The target is a WbqC family protein from Bacteroidota, with this sequence: MISSSIPFPPVAWWVYACKAQTVTFDIAEHYQKMSYRNRYYLAAPEGKLLMSLPLEQGRNQRVAVKEVRLSDRADWQGNHWKTIVSLYGRSPFFEYFEHQFRPLFEQKADRLHEWNIAGIRLVDQVLRLELSFAETEVYTKTYPDDITDLREQFKPQQDDPLAVTPYYQVFEDRTGFLPNCSVLDLLFCEGMHAREILKGF

The starting binder is a nanobody (VHH), with this sequence: DVQLVESGGGLVQPGGSLRLSCVASGFTLRLHLMGWVRQAPGKGLEWVSEIGYPGDTNYADSVKGRFAISRDNAKNTLYLQMNRLKPEDTAVYYCARGEVYDLDFDYAGQGTQVTVSS

Here is the predicted structure of the unmutated complex.
Amino acid sequence: MISSSIPFPPVAWWVYACKAQTVTFDIAEHYQKMSYRNRYYLAAPEGKLLMSLPLEQGRNQRVAVKEVRLSDRADWQGNHWKTIVSLYGRSPFFEYFEHQFRPLFEQKADRLHEWNIAGIRLVDQVLRLELSFAETEVYTKTYPDDITDLREQFKPQQDDPLAVTPYYQVFEDRTGFLPNCSVLDLLFCEGMHAREILKGF
Amino acid sequence: DVQLVESGGGLVQPGGSLRLSCVASGFTLRLHLMGWVRQAPGKGLEWVSEIGYPGDTNYADSVKGRFAISRDNAKNTLYLQMNRLKPEDTAVYYCARGEVYDLDFDYAGQGTQVTVSS
Repeated sequence: MISSSIPFPPVAWWVYACKAQTVTFDIAEHYQKMSYRNRYYLAAPEGKLLMSLPLEQGRNQRVAVKEVRLSDRADWQGNHWKTIVSLYGRSPFFEYFEHQFRPLFEQKADRLHEWNIAGIRLVDQVLRLELSFAETEVYTKTYPDDITDLREQFKPQQDDPLAVTPYYQVFEDRTGFLPNCSVLDLLFCEGMHAREILKGF
Repeated sequence: DVQLVESGGGLVQPGGSLRLSCVASGFTLRLHLMGWVRQAPGKGLEWVSEIGYPGDTNYADSVKGRFAISRDNAKNTLYLQMNRLKPEDTAVYYCARGEVYDLDFDYAGQGTQVTVSS
């Protein structure tokens, strides 16, 4: 499948990735504002919380995704990690995965796509999904119909293209099931059972 | 529908104070990165301040120590307390949702005029 690089993509994205087995990231596409390219959802007691990666100034110029840099103006990695610990620290499986994910939030990130892809590779490794990953060198506008192109299918504030079967969530007694959350929500709430959910078993 | 409605602008003398309000509807304000931007006459948008989910705040150097961003989650309202106002603070002030520092926001209000003049 062809996809944008996305920080901790929503659960439905991983269902597509498991079916495709090979994920090619389009790092040659132009960056798009108002997208999942720098955003992911967590489940908070008040509802879905939008996490955003701050970008370097210069957004008035059209740039390829591979050239997009993360901002140093604030400790966003520390703030994101503190928020994750606050929301998921009492989840059934956070303790088992904490030490593997913490370095992503402690080691200073520079490029957006590199951090996004590092997070995706880590989830793949943790869940033993055995996915293959590649990156584009040049932008291709249109792919053949036998290639799943997801670059425009996942949008914040819209339903994901696939409805995922509800799973356990920390605050479900307050909110009900919150769809379209990051795979982190699934991972910390279901542990290795997340693998069965993503594969449809 | 998502709406942001600013109020509290006006004419004030240098050294004066104003408090801007932004009432949000159609979404839960705390679940989003929120902030203030401003546009001085004949100039581009300038980031002023932001507040995140846990309550962490950030300010532009030009307003740090004079302005304070806050929110009331029960009223779904964002505030900007502006103290020791200077003529340079004269602008239209907008409440915005998103990566406000990067001017990467999906919604902004109509704005409220702040004029600092003798």

The target site centres on a stretch of strand and loop from A44 to L55. Around it lie a helix bearing N79 and T83, a loop bearing R73, and a patch formed by Y31, K33, M34 and R39. Numbering is sequential along each chain, with no antibody scheme, and every replacement is in the binder. All structures and changes in binding described here are computed predictions, and none has been measured.

Binder L31 lies against target E46, G47, K48 and L49. What does L31->F do?

The design ranks far lower than the start, which remains the running best. The binder can no longer be placed reliably on the target. A plausible reading is that the rigid phenyl ring needs more room than this surface allows.

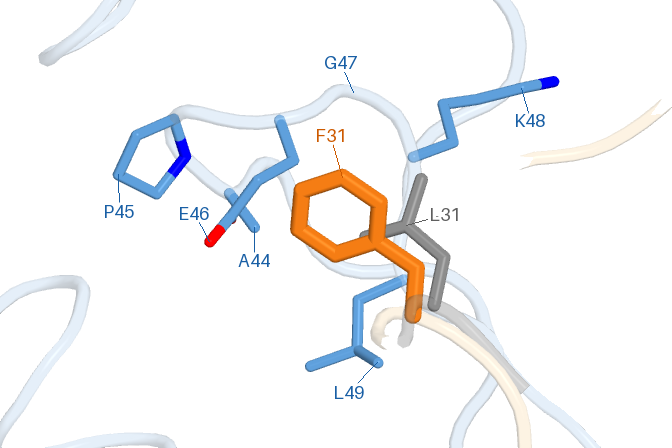
L31->F is laid onto the earlier design's pose near target E46 to L49, with the old side chain gray, the new one orange and target residues blue. The close-ups each come from a single predicted structure, whose polar contacts are dashed; the text counts only contacts that most of the models share.

With binder L31 on that same stretch and binder L103 resting against target R59, how does L31->I + L103->Y fare?

It comes out behind in the prediction. Binder I31 keeps target E46, G47 and L49 but loses K48, while binder Y103 finds no steady partner. Isoleucine branches closer to the backbone than leucine and may fit less well, but either replacement could be responsible.

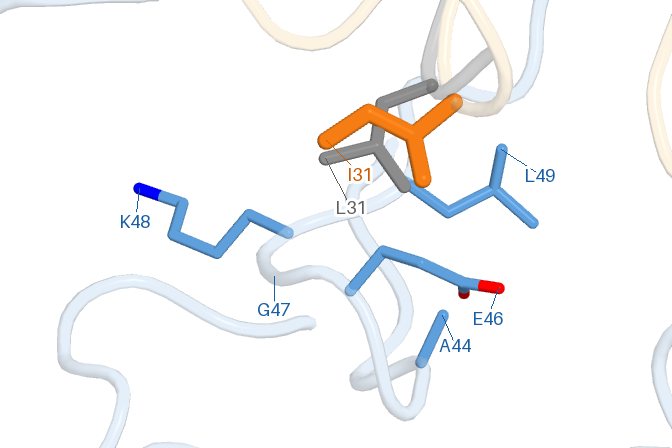
L31->I is shown with target A44, E46, G47, K48 and L49.

What if L31->W sets tryptophan where leucine meets target E46 to L49?

This design ranks far lower, and its position on the target is uncertain. Both aromatic replacements behave alike, which suggests that extra hydrophobic surface is of little use here when it comes as a broad ring.

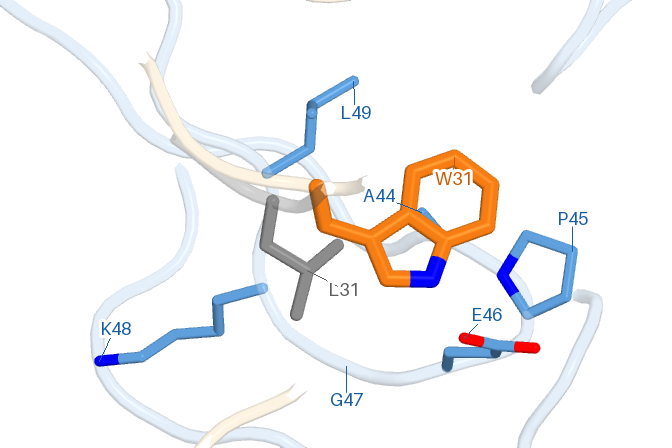
L31->W appears beside the target stretch from A44 to L49.

Threonine is smaller and more polar than leucine. How does L31->T do against target E46 to L49?

It ranks lower, so leucine stays. Binder T31 still touches target E46 and L49 but no longer reaches G47 or K48. Taken together, the designs at this position suggest a preference for leucine's particular length and branching.

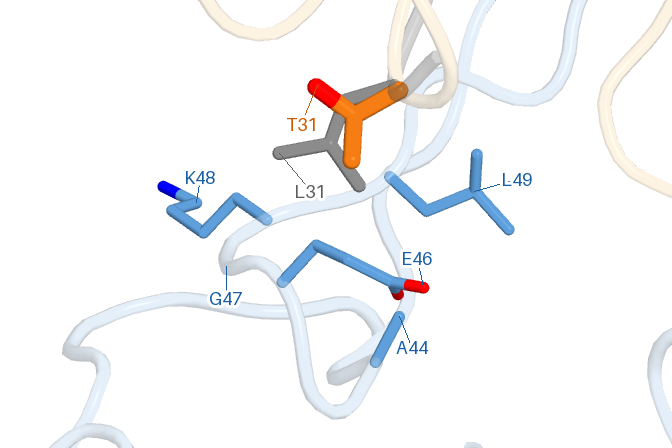
L31->T is drawn among target A44, E46, G47, K48 and L49.

Binder F105 has no lasting contact with the target. What follows from adding a hydroxyl through F105->Y?

The prediction puts the two designs about level, and the replacement is not kept. Binder Y105 makes no steady contact either, so its hydroxyl probably has little to act on. Elsewhere, binder R30 settles against target E46, and binder E99 loses its hydrogen bond to target S52.

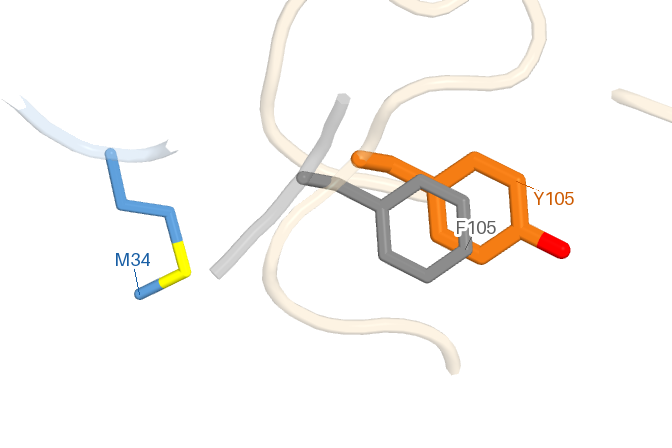
F105->Y is shown with target M34.

Binder D102 makes a hydrogen bond through its backbone to target R59. Where does D102->S rank?

It ranks higher and becomes the running best. Binder S102 forms a hydrogen bond to the backbone of target L55. Other contacts shift too: binder W47 meets target R73, binder E99 meets target P54, and the backbone of binder L103 bonds to target K33. Binder Y53 loses touch with target T83, and binder E99 its bond to target S52. The small, neutral serine may let this loop settle more favorably against the target.

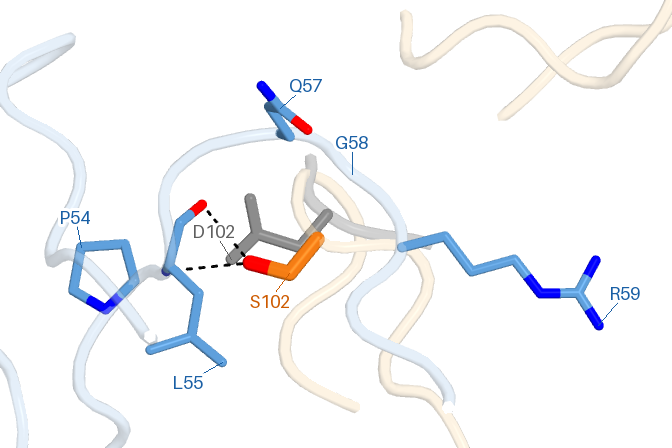
D102->S appears with target P54, L55, Q57 and R59.

In the running best, binder Y101 lies against target S71 and R73. What is the effect of Y101->E?

The design comes out behind in the prediction. Binder E101 forms a salt bridge with target R73, a hydrogen bond to target S71 and, through its backbone, another to target Q57. However, binder S102, L103 and D104 lose their hydrogen bonds to target L55, K33 and Y31, respectively. The local gains seem to be outweighed by losses along the rest of the loop.

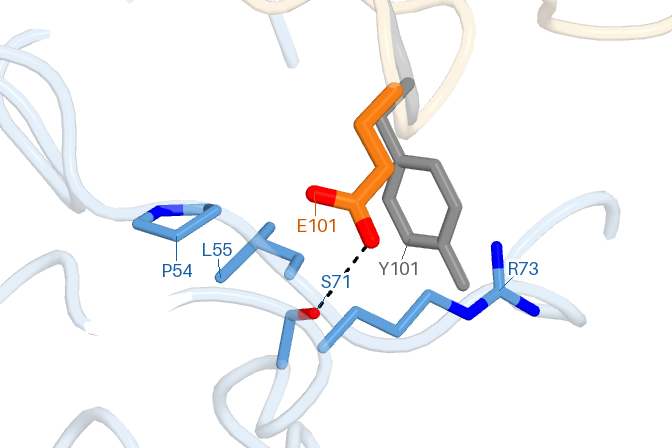
Y101->E is drawn with target P54, L55, S71 and R73.

Binder D104 now touches target K33, forms hydrogen bonds with target Y31 and the M34 backbone, and holds target R39 by a salt bridge and a backbone hydrogen bond. What happens with D104->G?

It ranks lower than the running best. Binder G104 only grazes target R59, and binder S102 and L103 lose their hydrogen bonds as well. Aspartate's carboxylate suits this basic, polar patch, and glycine probably both removes that anchor and loosens the loop.

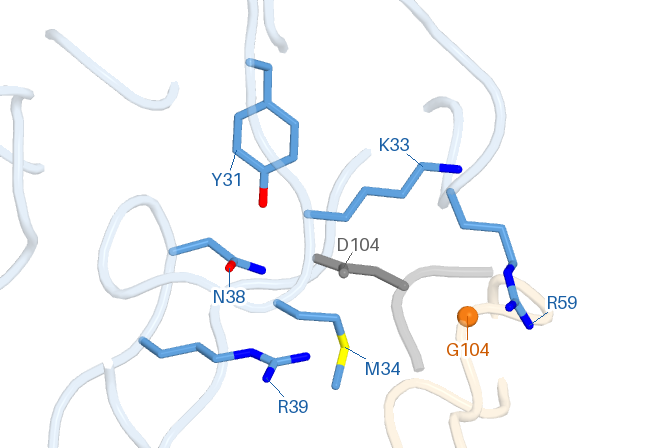
D104->G is shown with target Y31, K33, M34, R39 and R59.

Binder H32 only brushes target L50 and Q157. Does H32->Q move the ranking?

The design ranks about the same, and histidine is retained. Binder Q32 makes fuller contact with target L50, and binder Y53 regains target T83. Exchanging one polar side chain for another apparently matters little here, even with the added contacts.

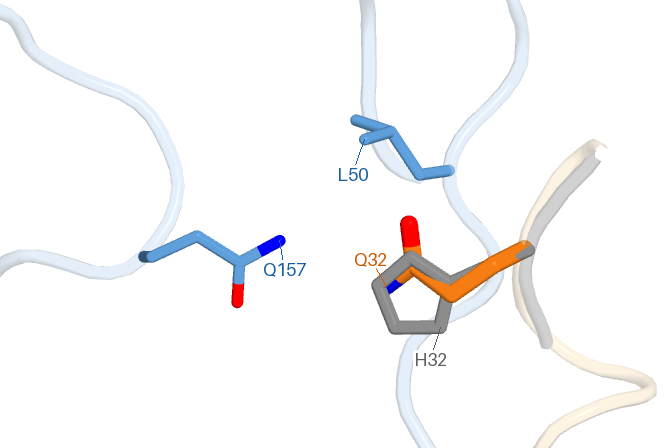
H32->Q appears beside target L50 and Q157.

Binder Y53 sits among target A44, E46, L49 and L87, with a hydrogen bond to E46. How does Y53->Q compare?

It comes out far behind in the prediction. Binder Q53 retains only target L49 from that group and bonds to the backbone of target L50. Binder E99 also shifts, leaving target S52 and P54 for N38 and R39. Glutamine can form hydrogen bonds, but it probably cannot fill this largely hydrophobic site as the ring does.

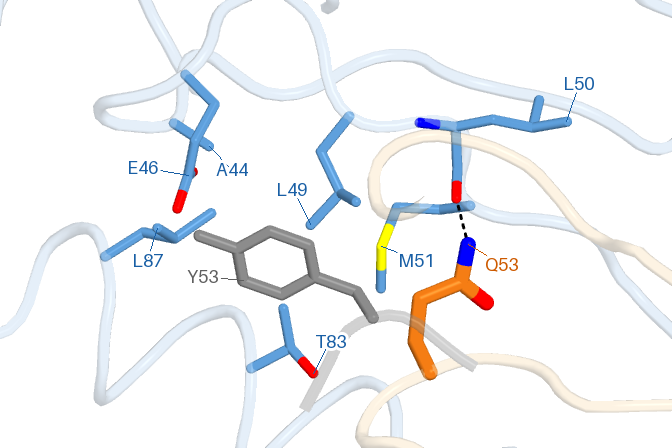
Y53->Q is drawn among target A44, E46, L49, L50 and L87.

Binder E99 rests against target S52 and P54 and forms a salt bridge with target R73. What does E99->Y bring?

The result ranks lower. Binder Y99 keeps only target P54, while binder W47 loses target R73 and binder Y53 loses both target A44 and its bond to E46. Losing the negative charge may cost something directly, and the added bulk may displace other parts of the binder.

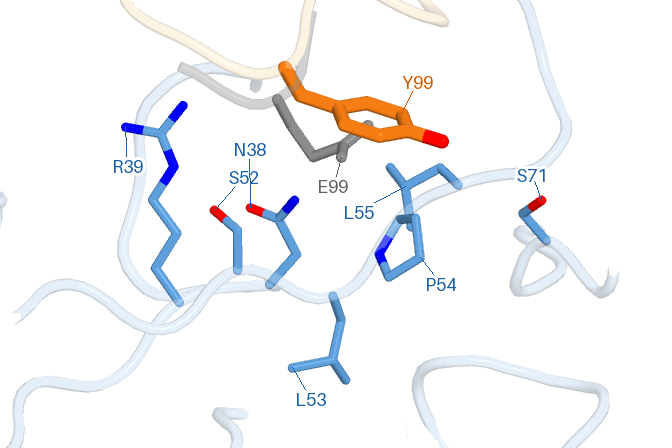
E99->Y is shown with target N38, R39, S52 and P54.

Suppose Y53->L puts an aliphatic side chain where tyrosine meets target A44, E46, L49 and L87. How does that design rank?

It ranks far lower, with no dependable binding arrangement. Hydrophobicity alone therefore seems insufficient. Leucine lacks both the flat ring and the hydroxyl of tyrosine, and the glutamine design suggests that polarity alone is no substitute either.

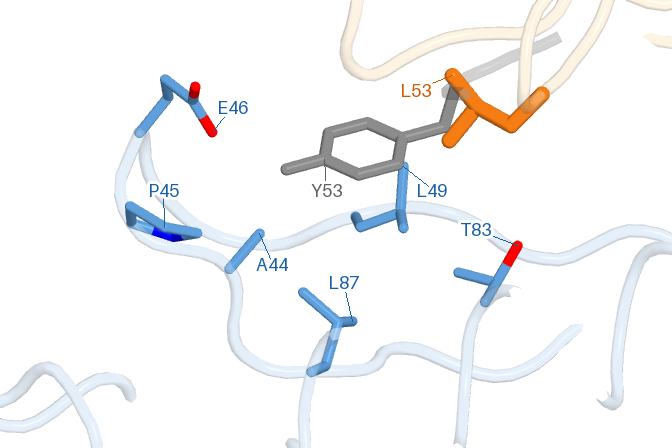
Y53->L appears with target A44, E46, L49, T83 and L87.

What happens when E99->K reverses the charge beside target S52, P54 and R73?

The design comes out far behind in the prediction, and its placement is too uncertain for contacts to be read. Lysine may be repelled by target R73 and nearby R39. That would fit the order seen at this position: acidic first, neutral tyrosine next and basic last.

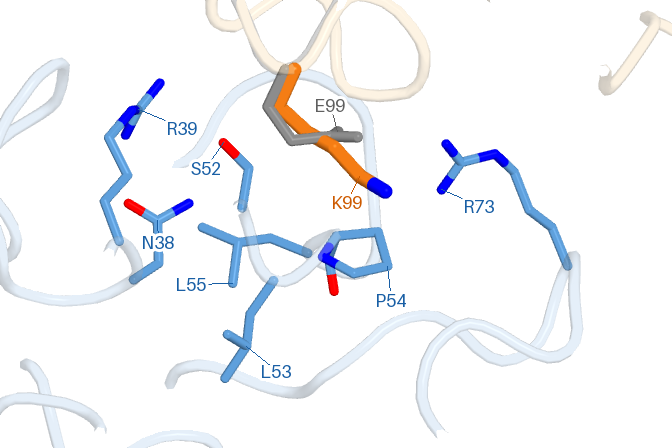
E99->K is laid onto the earlier design's pose near target R39, S52, P54 and R73.

Binder Y53 contacts target A44, E46, L49 and L87, while binder S102 bonds to the backbone of target L55. What comes of Y53->N + S102->W?

This pair ranks far lower and yields no trustworthy model of the complex. Asparagine removes a ring from one site, and tryptophan may crowd the other. The earlier replacements of binder Y53 make the first a likely contributor, but the two effects cannot be separated.

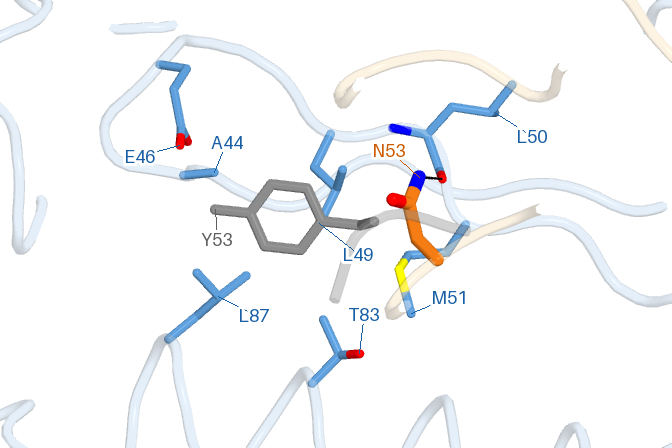
Y53->N is drawn with target A44, E46, L49, L50 and L87.

How does Y53->L + D104->M fare, changing both the tyrosine beside target E46 and L49 and the aspartate paired with target R39?

It too ranks far lower, and the binder has no well-defined position. Y53->L already causes a large drop alone, so this design says little about methionine, although that side chain cannot make aspartate's salt bridge.

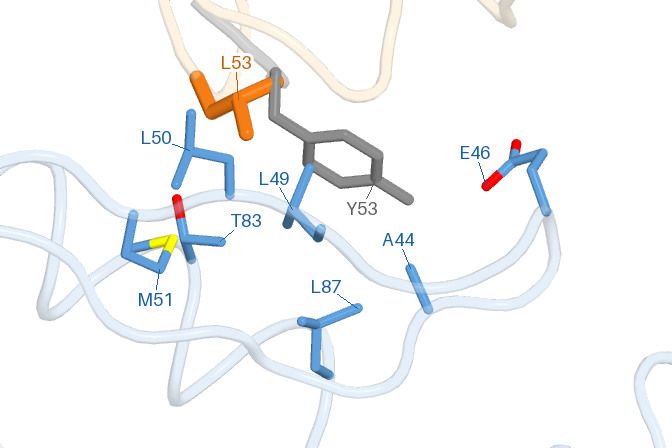
Y53->L is shown among target A44, E46, L49, T83 and L87.

Binder D56 touches target N79 and forms a hydrogen bond with it. Where does D56->L land?

It comes out roughly even in the prediction and is not carried forward. Binder L56 stays against target N79 without the hydrogen bond, and binder R30 adds close contact with target E46. The lost bond may be worth little, as is common when water can satisfy the same groups.

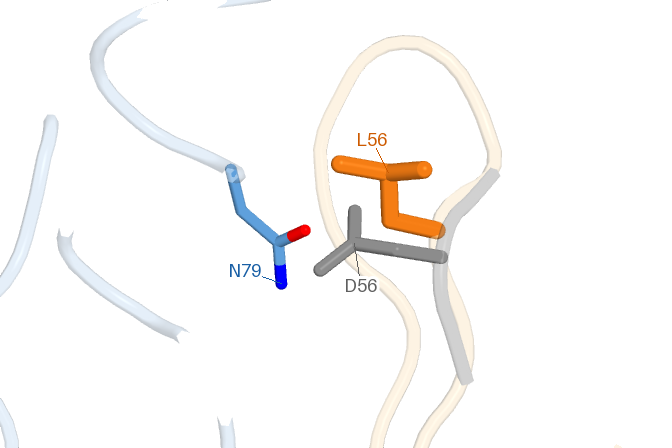
D56->L appears next to target N79.

Binder L33 makes only glancing contact with target S52, and binder Y101 lies against target S71 and R73. What does L33->P + Y101->E do?

The design ranks higher, and both replacements join S102 in the running best. Binder P33 rests on target L50, while binder E101 again bonds to target Q57 and S71 and forms a salt bridge with R73. Binder D61 also pairs with target R73, binder N58 meets target A74, and binder Y53 regains target T83. This time the hydrogen bonds of binder S102, L103 and D104 survive.

Since Y101->E alone ranks lower, the proline makes the difference in this setting, perhaps by stiffening its own loop so that the binder can make all these contacts together. L33->P is not tried alone, so whether the glutamate adds anything to it remains open.

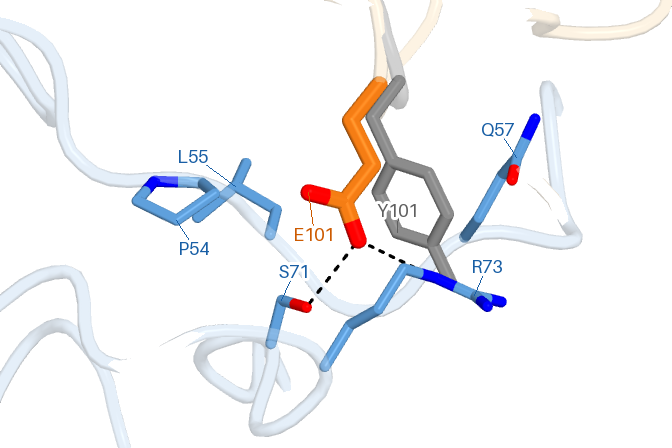
Y101->E is drawn with target P54, L55, Q57, S71 and R73.

Binder P54 just reaches T83 on the target helix. What is the result of P54->L?

It comes out far ahead in the prediction and becomes the running best. Binder L54 lies against target K82, T83 and S86, which span a turn of the helix. Leucine's longer reach probably buries surface that proline leaves open, including the nonpolar parts of lysine and threonine. Relief of proline's backbone constraint may also contribute.

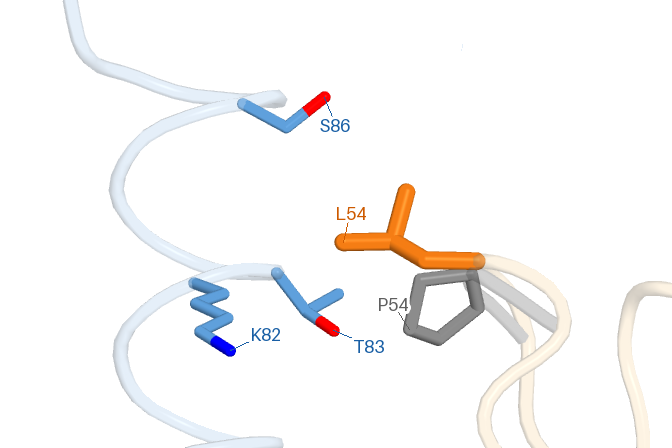
P54->L is shown with target K82, T83 and S86.

The best design overall carries L33->P + P54->L + Y101->E + D102->S. It ranks far higher than the start, and its interface is predicted with confidence.

Its sequence is: DVQLVESGGGLVQPGGSLRLSCVASGFTLRLHPMGWVRQAPGKGLEWVSEIGYLGDTNYADSVKGRFAISRDNAKNTLYLQMNRLKPEDTAVYYCARGEVESLDFDYAGQGTQVTVSS

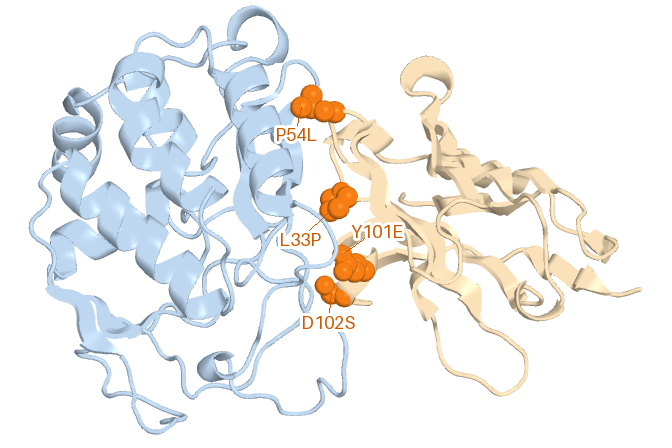
The whole final complex shows the target in pale blue and the binder in pale orange, with side chains that differ from the start as orange spheres.

Against this target, the predictions favor closely fitted hydrophobic contacts: binder L31 on target E46 to L49, binder Y53 among target A44, L49 and L87 with a hydrogen bond to E46, and binder L54 on the target helix at K82, T83 and S86.

Around these, they favor acidic side chains at binder positions 99 and 104, in a region bearing target K33, R39 and R73, and a small, neutral serine at binder 102 to reach the backbone of target L55. Binder E101 facing target R73 comes out ahead only together with binder P33 on target L50. Binder positions 32, 56 and 105 tolerate the replacements tried without gaining from them.

In the binder, the predictions disfavor an aromatic ring or threonine at 31, giving up the tyrosine at 53, tyrosine or especially a positive charge at 99, and glycine at 104. They also caution against a new salt bridge that comes at the expense of neighbouring hydrogen bonds.